# Reading a minibinder interface with RNase R

The target was ribonuclease R (RNase R).

Target sequence: MSDYDEDNIFAKILRGEAPCVKIYEDADTLAFMDVMPQAEGHVLVIPKAEACDMMDLNGAMAQKLIVNVQKIARAVKSALGCPGVMLAQLNGSAAGQTVFHTHFHIIPRHDGVDLGFHAKEMEAPEALEKIAEKIRPLISETTA

Starting binder sequence: SDSDEILEKIKERLKQPDLTPTELYSLAYKLFGVLMESKGDSEIRRKVPKLFEKIRKRLKRFQ

Co-folded model of the target and the binder:
Amino acid sequence: MSDYDEDNIFAKILRGEAPCVKIYEDADTLAFMDVMPQAEGHVLVIPKAEACDMMDLNGAMAQKLIVNVQKIARAVKSALGCPGVMLAQLNGSAAGQTVFHTHFHIIPRHDGVDLGFHAKEMEAPEALEKIAEKIRPLISETTA
Amino acid sequence: SDSDEILEKIKERLKQPDLTPTELYSLAYKLFGVLMESKGDSEIRRKVPKLFEKIRKRLKRFQ
């Protein structure tokens, strides 16, 4: 059993109580732009199920989540034209988790560019929306 | 306005010395929400970068 805090910021986004730049949504999953990106095009993918970390998520939901992560990562890679994509998922504060609603990071990577801590300035909503517009139409492209 | 009230609450929260990374990320998303809802309000756009930099500097302490 987990101590899921229903007032965490991702829970609020899921309930529509905080806005986000949405990229993808289905019955089980929401994806949106990170507002403190570590690289241009940094995306977050979350299950709608209340799970603090991956150990709290049931297997059926975990399967749906990872399939959607793959699909969205393809779209991010294609839209950004980046040679690599980092997928990261952290469990617990000791591993670096900072929001206790489990989530995957999709982080575009470029040769010779170190992973940034966070952008020095908050990305304008318009800038995030421009990136999102490039990603959204590519998400329906899948090998399955 | 609701946006001004939220910004003042964020400003007051950032005076607290022992905010955790979890709390700081939550404030960042609230700040982004204010920015989205402002629709270009000049006062909001002036205040947001200052508060964001405070959040970012606090998070850097955990590197």

All structures and binding changes here were predicted by computation, and none was measured.

## Helices 2 and 3 and the binder's tail

Step 1, G33L, was predicted to be deleterious and was dropped. Gly33, on binder helix 2, had only grazed target Pro19. With leucine, the binder could not be placed reliably, so crowding by the much larger side chain was only a guess.

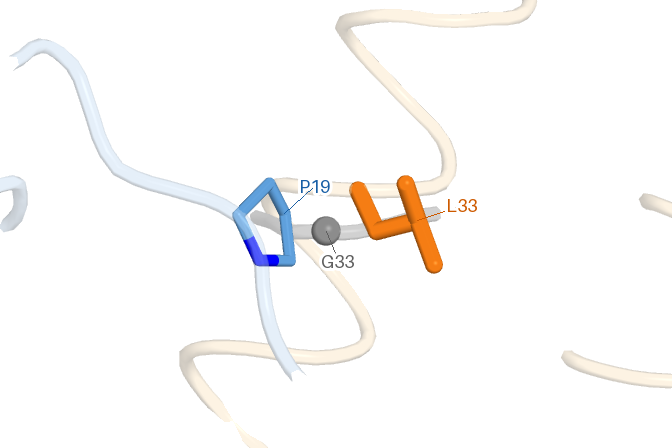
G33L beside target Pro19, with the old residue gray, the new one orange and the target's residues blue. Only one of the repeated predictions is pictured each time, with dashes for its possible hydrogen bonds; the text goes by what most predictions agree on, which may be fewer bonds.

Step 2, F32Y, was expected to reduce affinity, so the starting design stayed. Binder Phe32 had nestled among target Val21, Val35, Met122, Pro125 and Leu128. Tyrosine adds a hydroxyl that can be costly to bury, but its pose was too uncertain to show whether that mattered in this background.

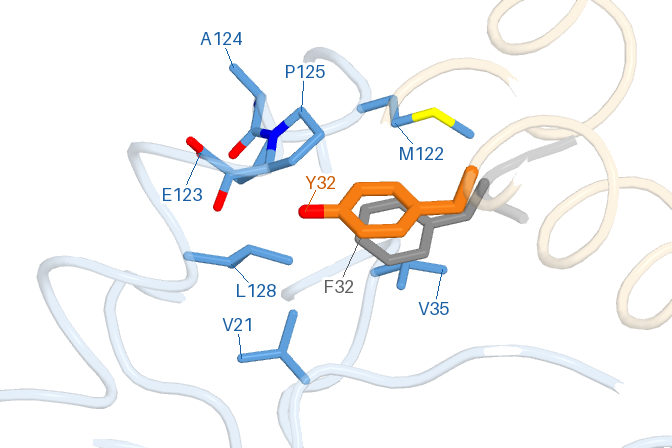
F32Y among target residues including Val21, Val35, Met122, Pro125 and Leu128.

In step 3, V48F, computed binding went down, and the mutation was discarded. On binder helix 3, Phe48 rested on target Met122, which valine had hardly reached, while binder Leu31 and Leu35 lost their contacts with it. The ring may simply have displaced useful packing.

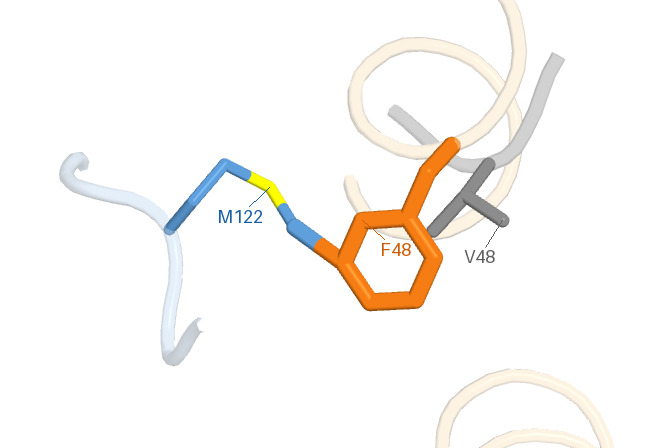
V48F next to target Met122.

Step 4, L59V, was predicted to stabilize the complex and gave the best design so far. Leu59, in the binder's C-terminal tail, had lain against target Met36 and Phe117. Valine kept the methionine contact and left the phenylalanine, while its backbone hydrogen-bonded to target His118. Binder Ile55 also reached target Met36, and binder Lys30 no longer sat near the like charge of target Lys12. The shorter side chain may have let the binder settle more favorably.

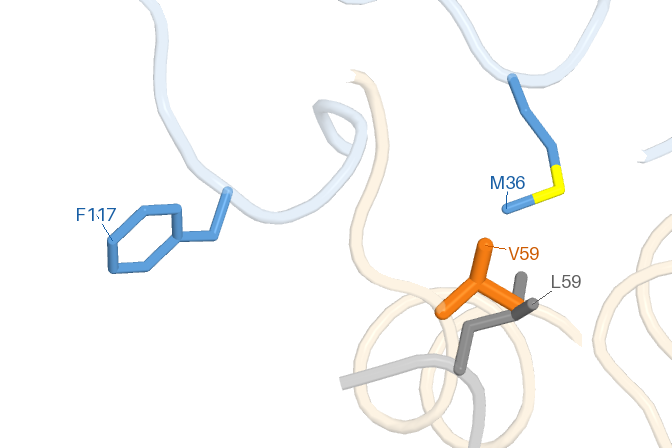
L59V with target Met36 and Phe117.

Step 5, G33A/P49Y/F52A, was expected to enhance affinity, and all three mutations were kept. Binder Ala33 rested on target Pro19, and Tyr49 reached target Met122 from a previously idle position. Binder Ala52 still touched Met122 but gave up the old ring's contacts with target Val35, Met36 and Glu121. In the tail, Arg61 gained a hydrogen bond to the backbone of target Leu115. Redistributing bulk along the helices may have helped, but no single mutation could be credited.

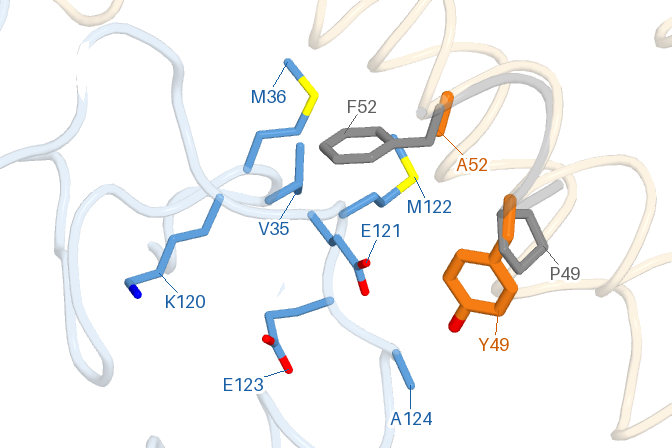
F52A and P49Y near target Val35, Met36 and the stretch from Lys120 to Ala124.

Step 6, F32I/R61L/Q63M, was predicted to be strongly deleterious and was rejected. It removed the binder's ring at position 32 along with Arg61, which had lain against target Gln38 and hydrogen-bonded to the target backbone from Leu115 to Phe117. Binder Gln63 had only brushed target Leu90. Isoleucine lacks the ring's reach and leucine lacks arginine's side-chain donors, so either loss could have mattered, but no dependable pose emerged to distinguish them.

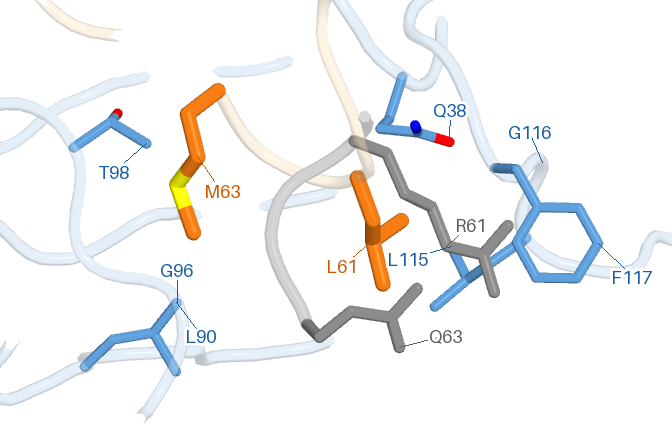
R61L and Q63M with target residues including Gln38, Leu90, Leu115, Gly116 and Phe117.

With step 7, Y25V/F32Y, computed binding went up, and the pair joined the best design so far. Binder position 25 traded target Met36 for Val99. Binder Tyr32 retained the ring's contacts with target Val35, Met122, Pro125 and Leu128, though not Val21. Since F32Y alone had been unfavorable in step 2, either its effect depended on the surrounding sequence or Y25V outweighed its cost.

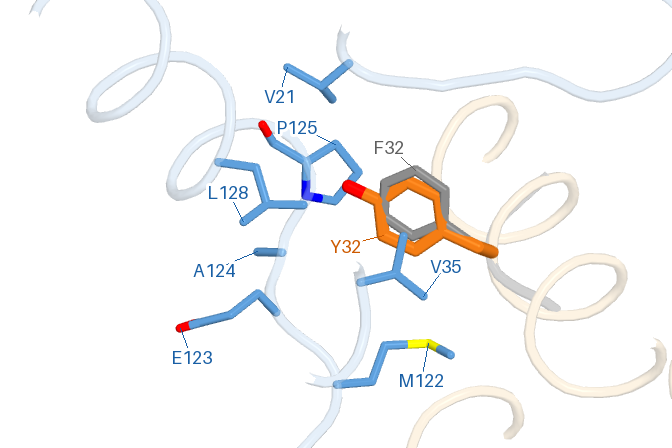
F32Y with target Val21, Val35, Met122 to Pro125, and Leu128.

## Around target His118, Met122 and Pro125

Step 8, K60E, was predicted to destabilize the complex and was not kept. Binder Lys60 had skimmed target Phe117 and His118, whereas glutamate leaned on His118. However, the backbones of binder Arg56 and Val59 lost their hydrogen bonds to that histidine, and Arg56 lost its bond to the backbone of target Ala119. The charge reversal seemed to unsettle its neighbors.

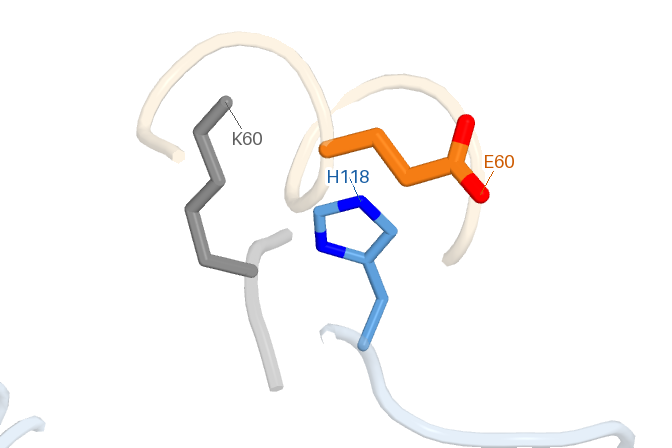
K60E near target His118, with the old binder laid onto the new pose.

Step 9, A52I, was expected to reduce affinity, so alanine stayed. Both side chains touched target Met122, and binder Tyr49 gained a hydrogen bond to that residue's backbone. Yet the backbone of binder Arg56 again lost its bond to target His118, suggesting that the branched side chain shifted helix 3 unfavorably.

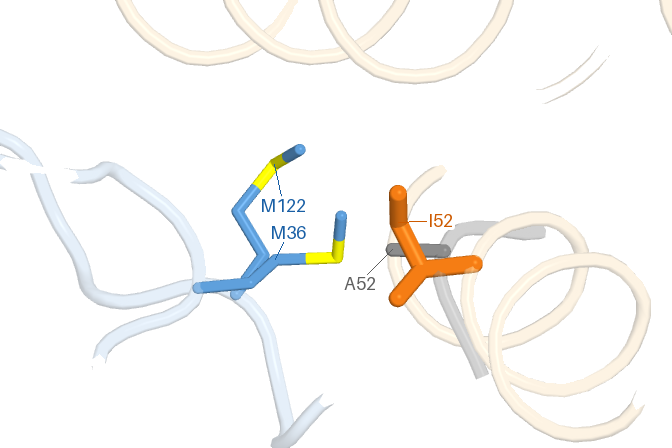
A52I with target Met36 and Met122.

Step 10, S26D/M36V/S42E, was predicted to be beneficial and was carried forward. Binder Asp26 just reached target Ile9, Val36 kept the old methionine's contacts with target Pro19 and Pro125, and Glu42, like the serine before it, found no lasting partner. Elsewhere, binder Tyr32 gained target Pro19 and binder Phe62 gained target Leu90, while binder Val25 and Tyr49 lost packing. A subtle repositioning was plausible, but the contacts did not single out a cause.

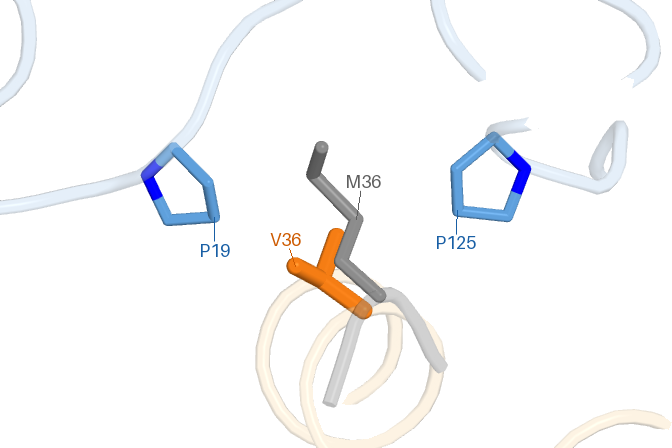
The binder's M36V beside target Pro19 and Pro125.

After step 11, R45E/A52H/R61S, computed binding went down sharply, and the set was discarded. Binder Arg45 had formed a salt bridge with target Glu126, which a negatively charged glutamate could not maintain. Binder Ser61 kept none of the arginine's contacts with target Gln38 and Leu115 to Phe117. Binder His52 added contacts with target Met36 and Glu121 and a hydrogen bond to the Met122 backbone. Losing the arginines probably outweighed any gain, although the three effects could not be separated.

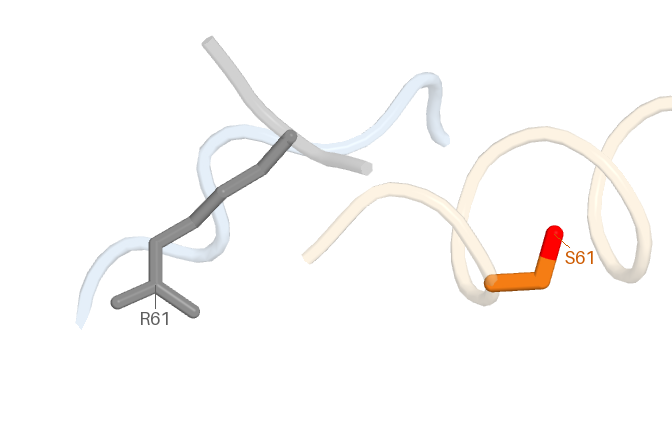
R61S, with the old binder laid onto the new pose and no target residue close enough to draw.

Step 12, R56S, was predicted to be neutral, and arginine was retained. Binder Arg56 had lain along target Met36, Ala119 and Lys120, with hydrogen bonds to His118 and Ala119, while serine merely touched Ala119. However, the backbones of binder Lys57 and Val59 picked up bonds to target His118 and Ala119, respectively. Holding this target loop appeared to matter more than which residue held it.

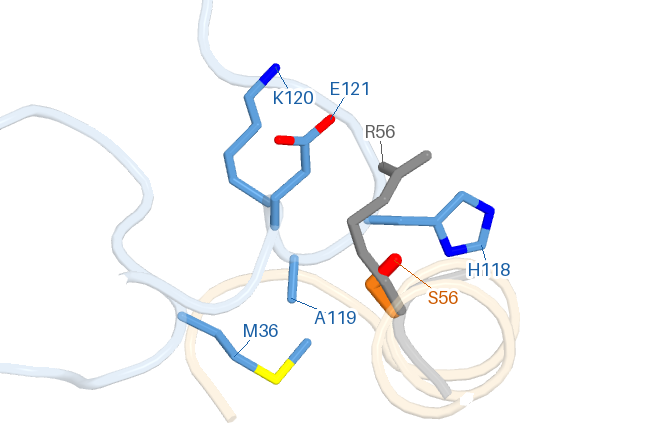
R56S with target Met36 and His118 to Glu121.

Step 13, K39P, left computed binding about the same and was not adopted. Lys39, in the loop between binder helices 2 and 3, had scarcely met target Glu126, and proline made no persistent contact, so there was probably little to lose. Farther away, the backbone of binder Gln63 gained a bond to target Thr98, while binder Phe62 left target Leu90.

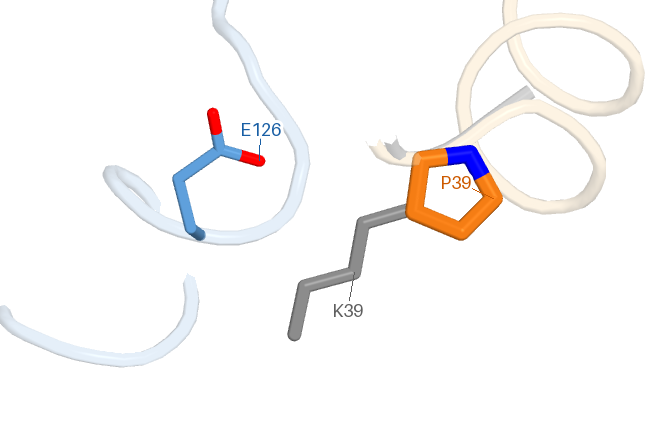
K39P near target Glu126.

## The target's Thr98 and His118 loops

Step 14, P21A/K60E, was predicted to be deleterious, leaving the best design so far unchanged. At the start of binder helix 2, Ala21 touched target Thr98 as proline had. Binder Glu60 lost the lysine's packing against target Phe117, and the hydrogen bonds linking binder Arg56 and Val59 to the target's His118 loop disappeared. The resemblance to step 8 pointed to K60E.

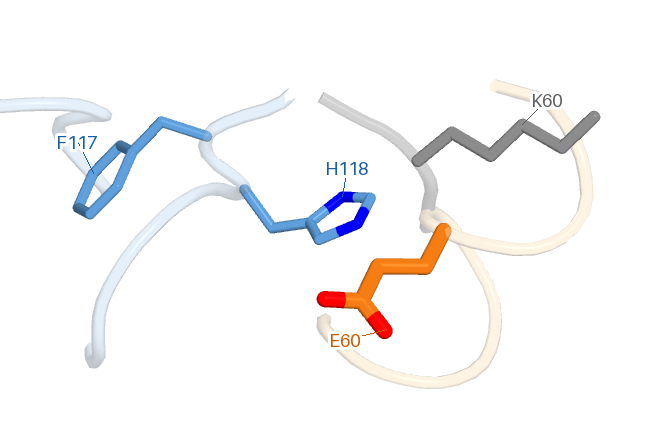
K60E beside target Phe117 and His118.

Step 15, T22Q/K60E, was expected to reduce affinity and was set aside. Binder Thr22 had hydrogen-bonded to the backbone of target Thr98, whereas glutamine lay against Thr98 and Phe100. Binder position 60 switched from target Phe117 to His118, and the backbones of binder Arg56 and Val59 once more lost their bonds to that histidine, making the tail the likelier source of trouble.

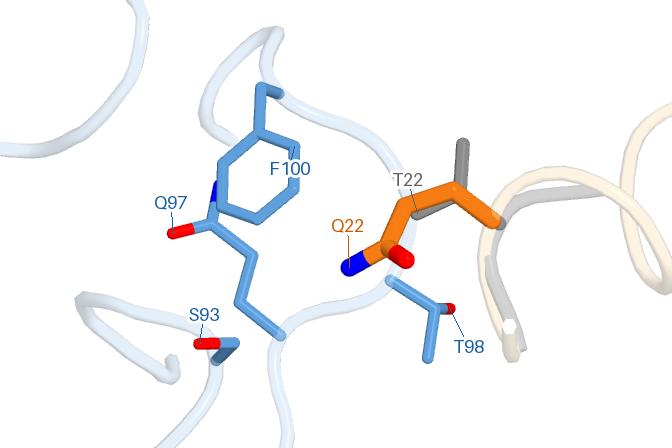
T22Q with target Ser93, Gln97, Thr98 and Phe100.

Step 16, P21A alone, was predicted to be neutral, and proline stayed. Either small nonpolar side chain could rest on target Thr98. This supported K60E as the cause of the decline in step 14.

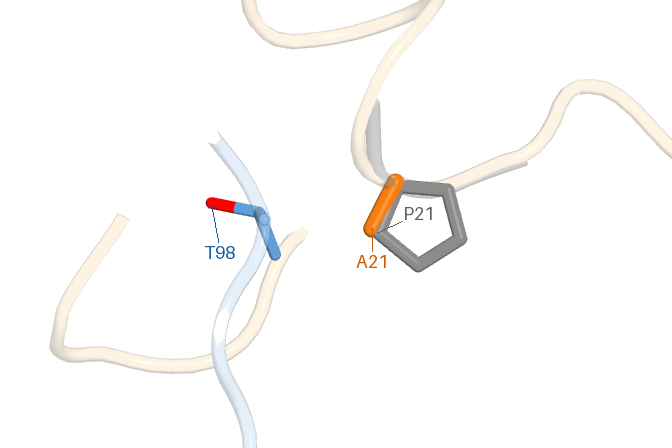
P21A next to target Thr98.

Step 17, T20S/T22Q, was expected to leave affinity about unchanged and was not carried forward. Binder loop position 20 had no stable target partner with either side chain. Binder Gln22 gave up the threonine's hydrogen bond and only grazed target Thr98 and Phe100. That bond therefore seemed dispensable, which further implicated K60E in step 15.

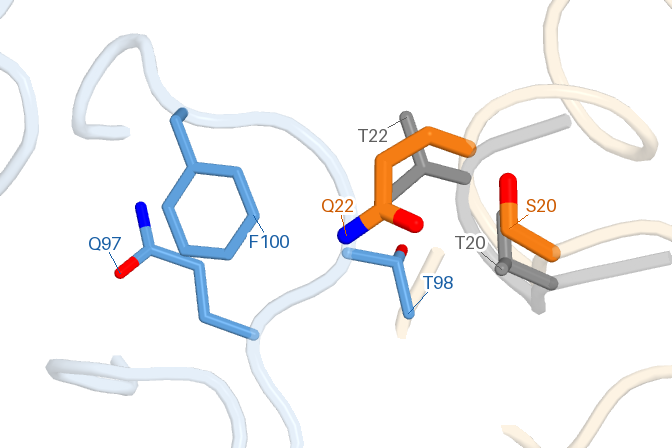
T22Q and T20S with target Gln97, Thr98 and Phe100.

## Binder helices at and away from the interface

Step 18, A28W/R56M, was predicted to destabilize the complex and was dropped. Where binder Ala28 had made only glancing contact, tryptophan pressed against target Val35, Met36 and Met122 and hydrogen-bonded to the Val35 backbone. Binder Met56, however, lost the arginine's hydrogen bonds and hardly reached target Met36 and Ala119. Binder Tyr29, Val59 and Lys60 also lost their respective contacts with target Phe10, His118 and Phe117. Unlike in step 12, no neighbor restored the bonds to the loop. The bulky tryptophan may have prevented that adjustment, but neither mutation was tested alone.

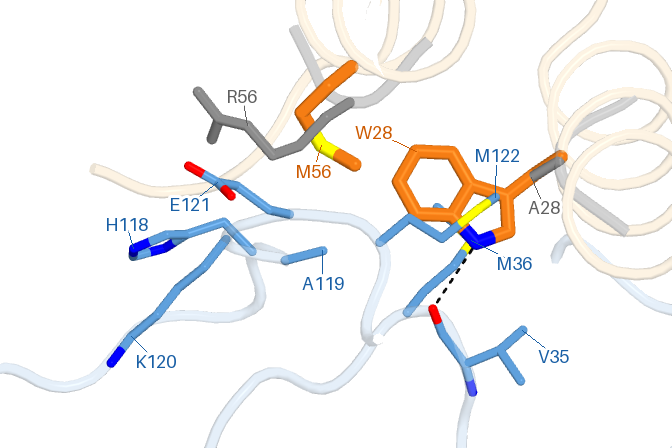
R56M and A28W with target Val35, Met36 and His118 to Met122.

In step 19, I10V, computed binding stayed about level, and isoleucine was retained. Neither side chain at this site on binder helix 1 engaged the target steadily. Binder Phe62 lost its contact with target Leu90, as in step 13, suggesting that this contact contributed little.

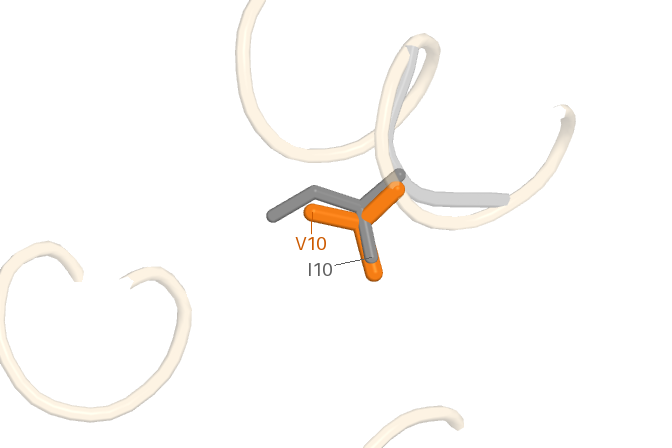
I10V, with no target residue close enough to draw.

## What this target wants from a binder

The best design overall came from step 10 and was predicted to bind far better than the start. It carried Y25V/S26D/F32Y/G33A/M36V/S42E/P49Y/F52A/L59V.

Final binder sequence: SDSDEILEKIKERLKQPDLTPTELVDLAYKLYAVLVESKGDEEIRRKVYKLAEKIRKRVKRFQ

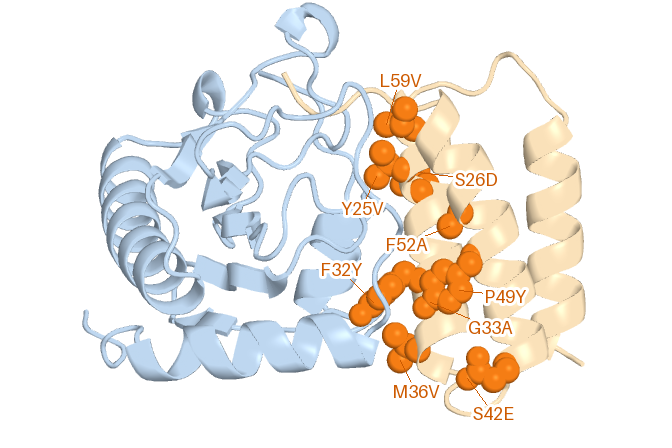
The whole final complex, with the target pale blue, the binder pale orange and side chains that differ from the start as orange spheres.

The predictions favored a largely nonpolar face on binder helix 2. Tyr29 covered target Ile9, Phe10, Ile13 and Val35, while an aromatic ring at binder position 32 sat among target Pro19, Val35, Met122, Pro125 and Leu128. Binder Leu31, Leu35, Val36 and a small residue at 33 completed that face. On helix 3, the favored design had alanine at 52 against target Met122 and a positive charge at 45 opposite target Glu126.

In the tail, the predictions favored valine at 59, lysine at 60 and arginine at 61, which together with Arg56 held the target loop from Leu115 to Lys120 through packing and hydrogen bonds. Binder Phe62 occupied a pocket that included target Met86, Ala88, His105 and Ile107, although it was never varied. Binder positions 10, 20, 21, 22 and 39 tolerated the substitutions tried, and 56 accepted serine.

The predictions disfavored glutamate at binder position 60, leucine at 33, phenylalanine at 48, isoleucine at 52 and both combinations that removed Arg61. Extra local contact from a larger side chain did not pay when established contacts were lost elsewhere, especially the hydrogen bonds to target His118.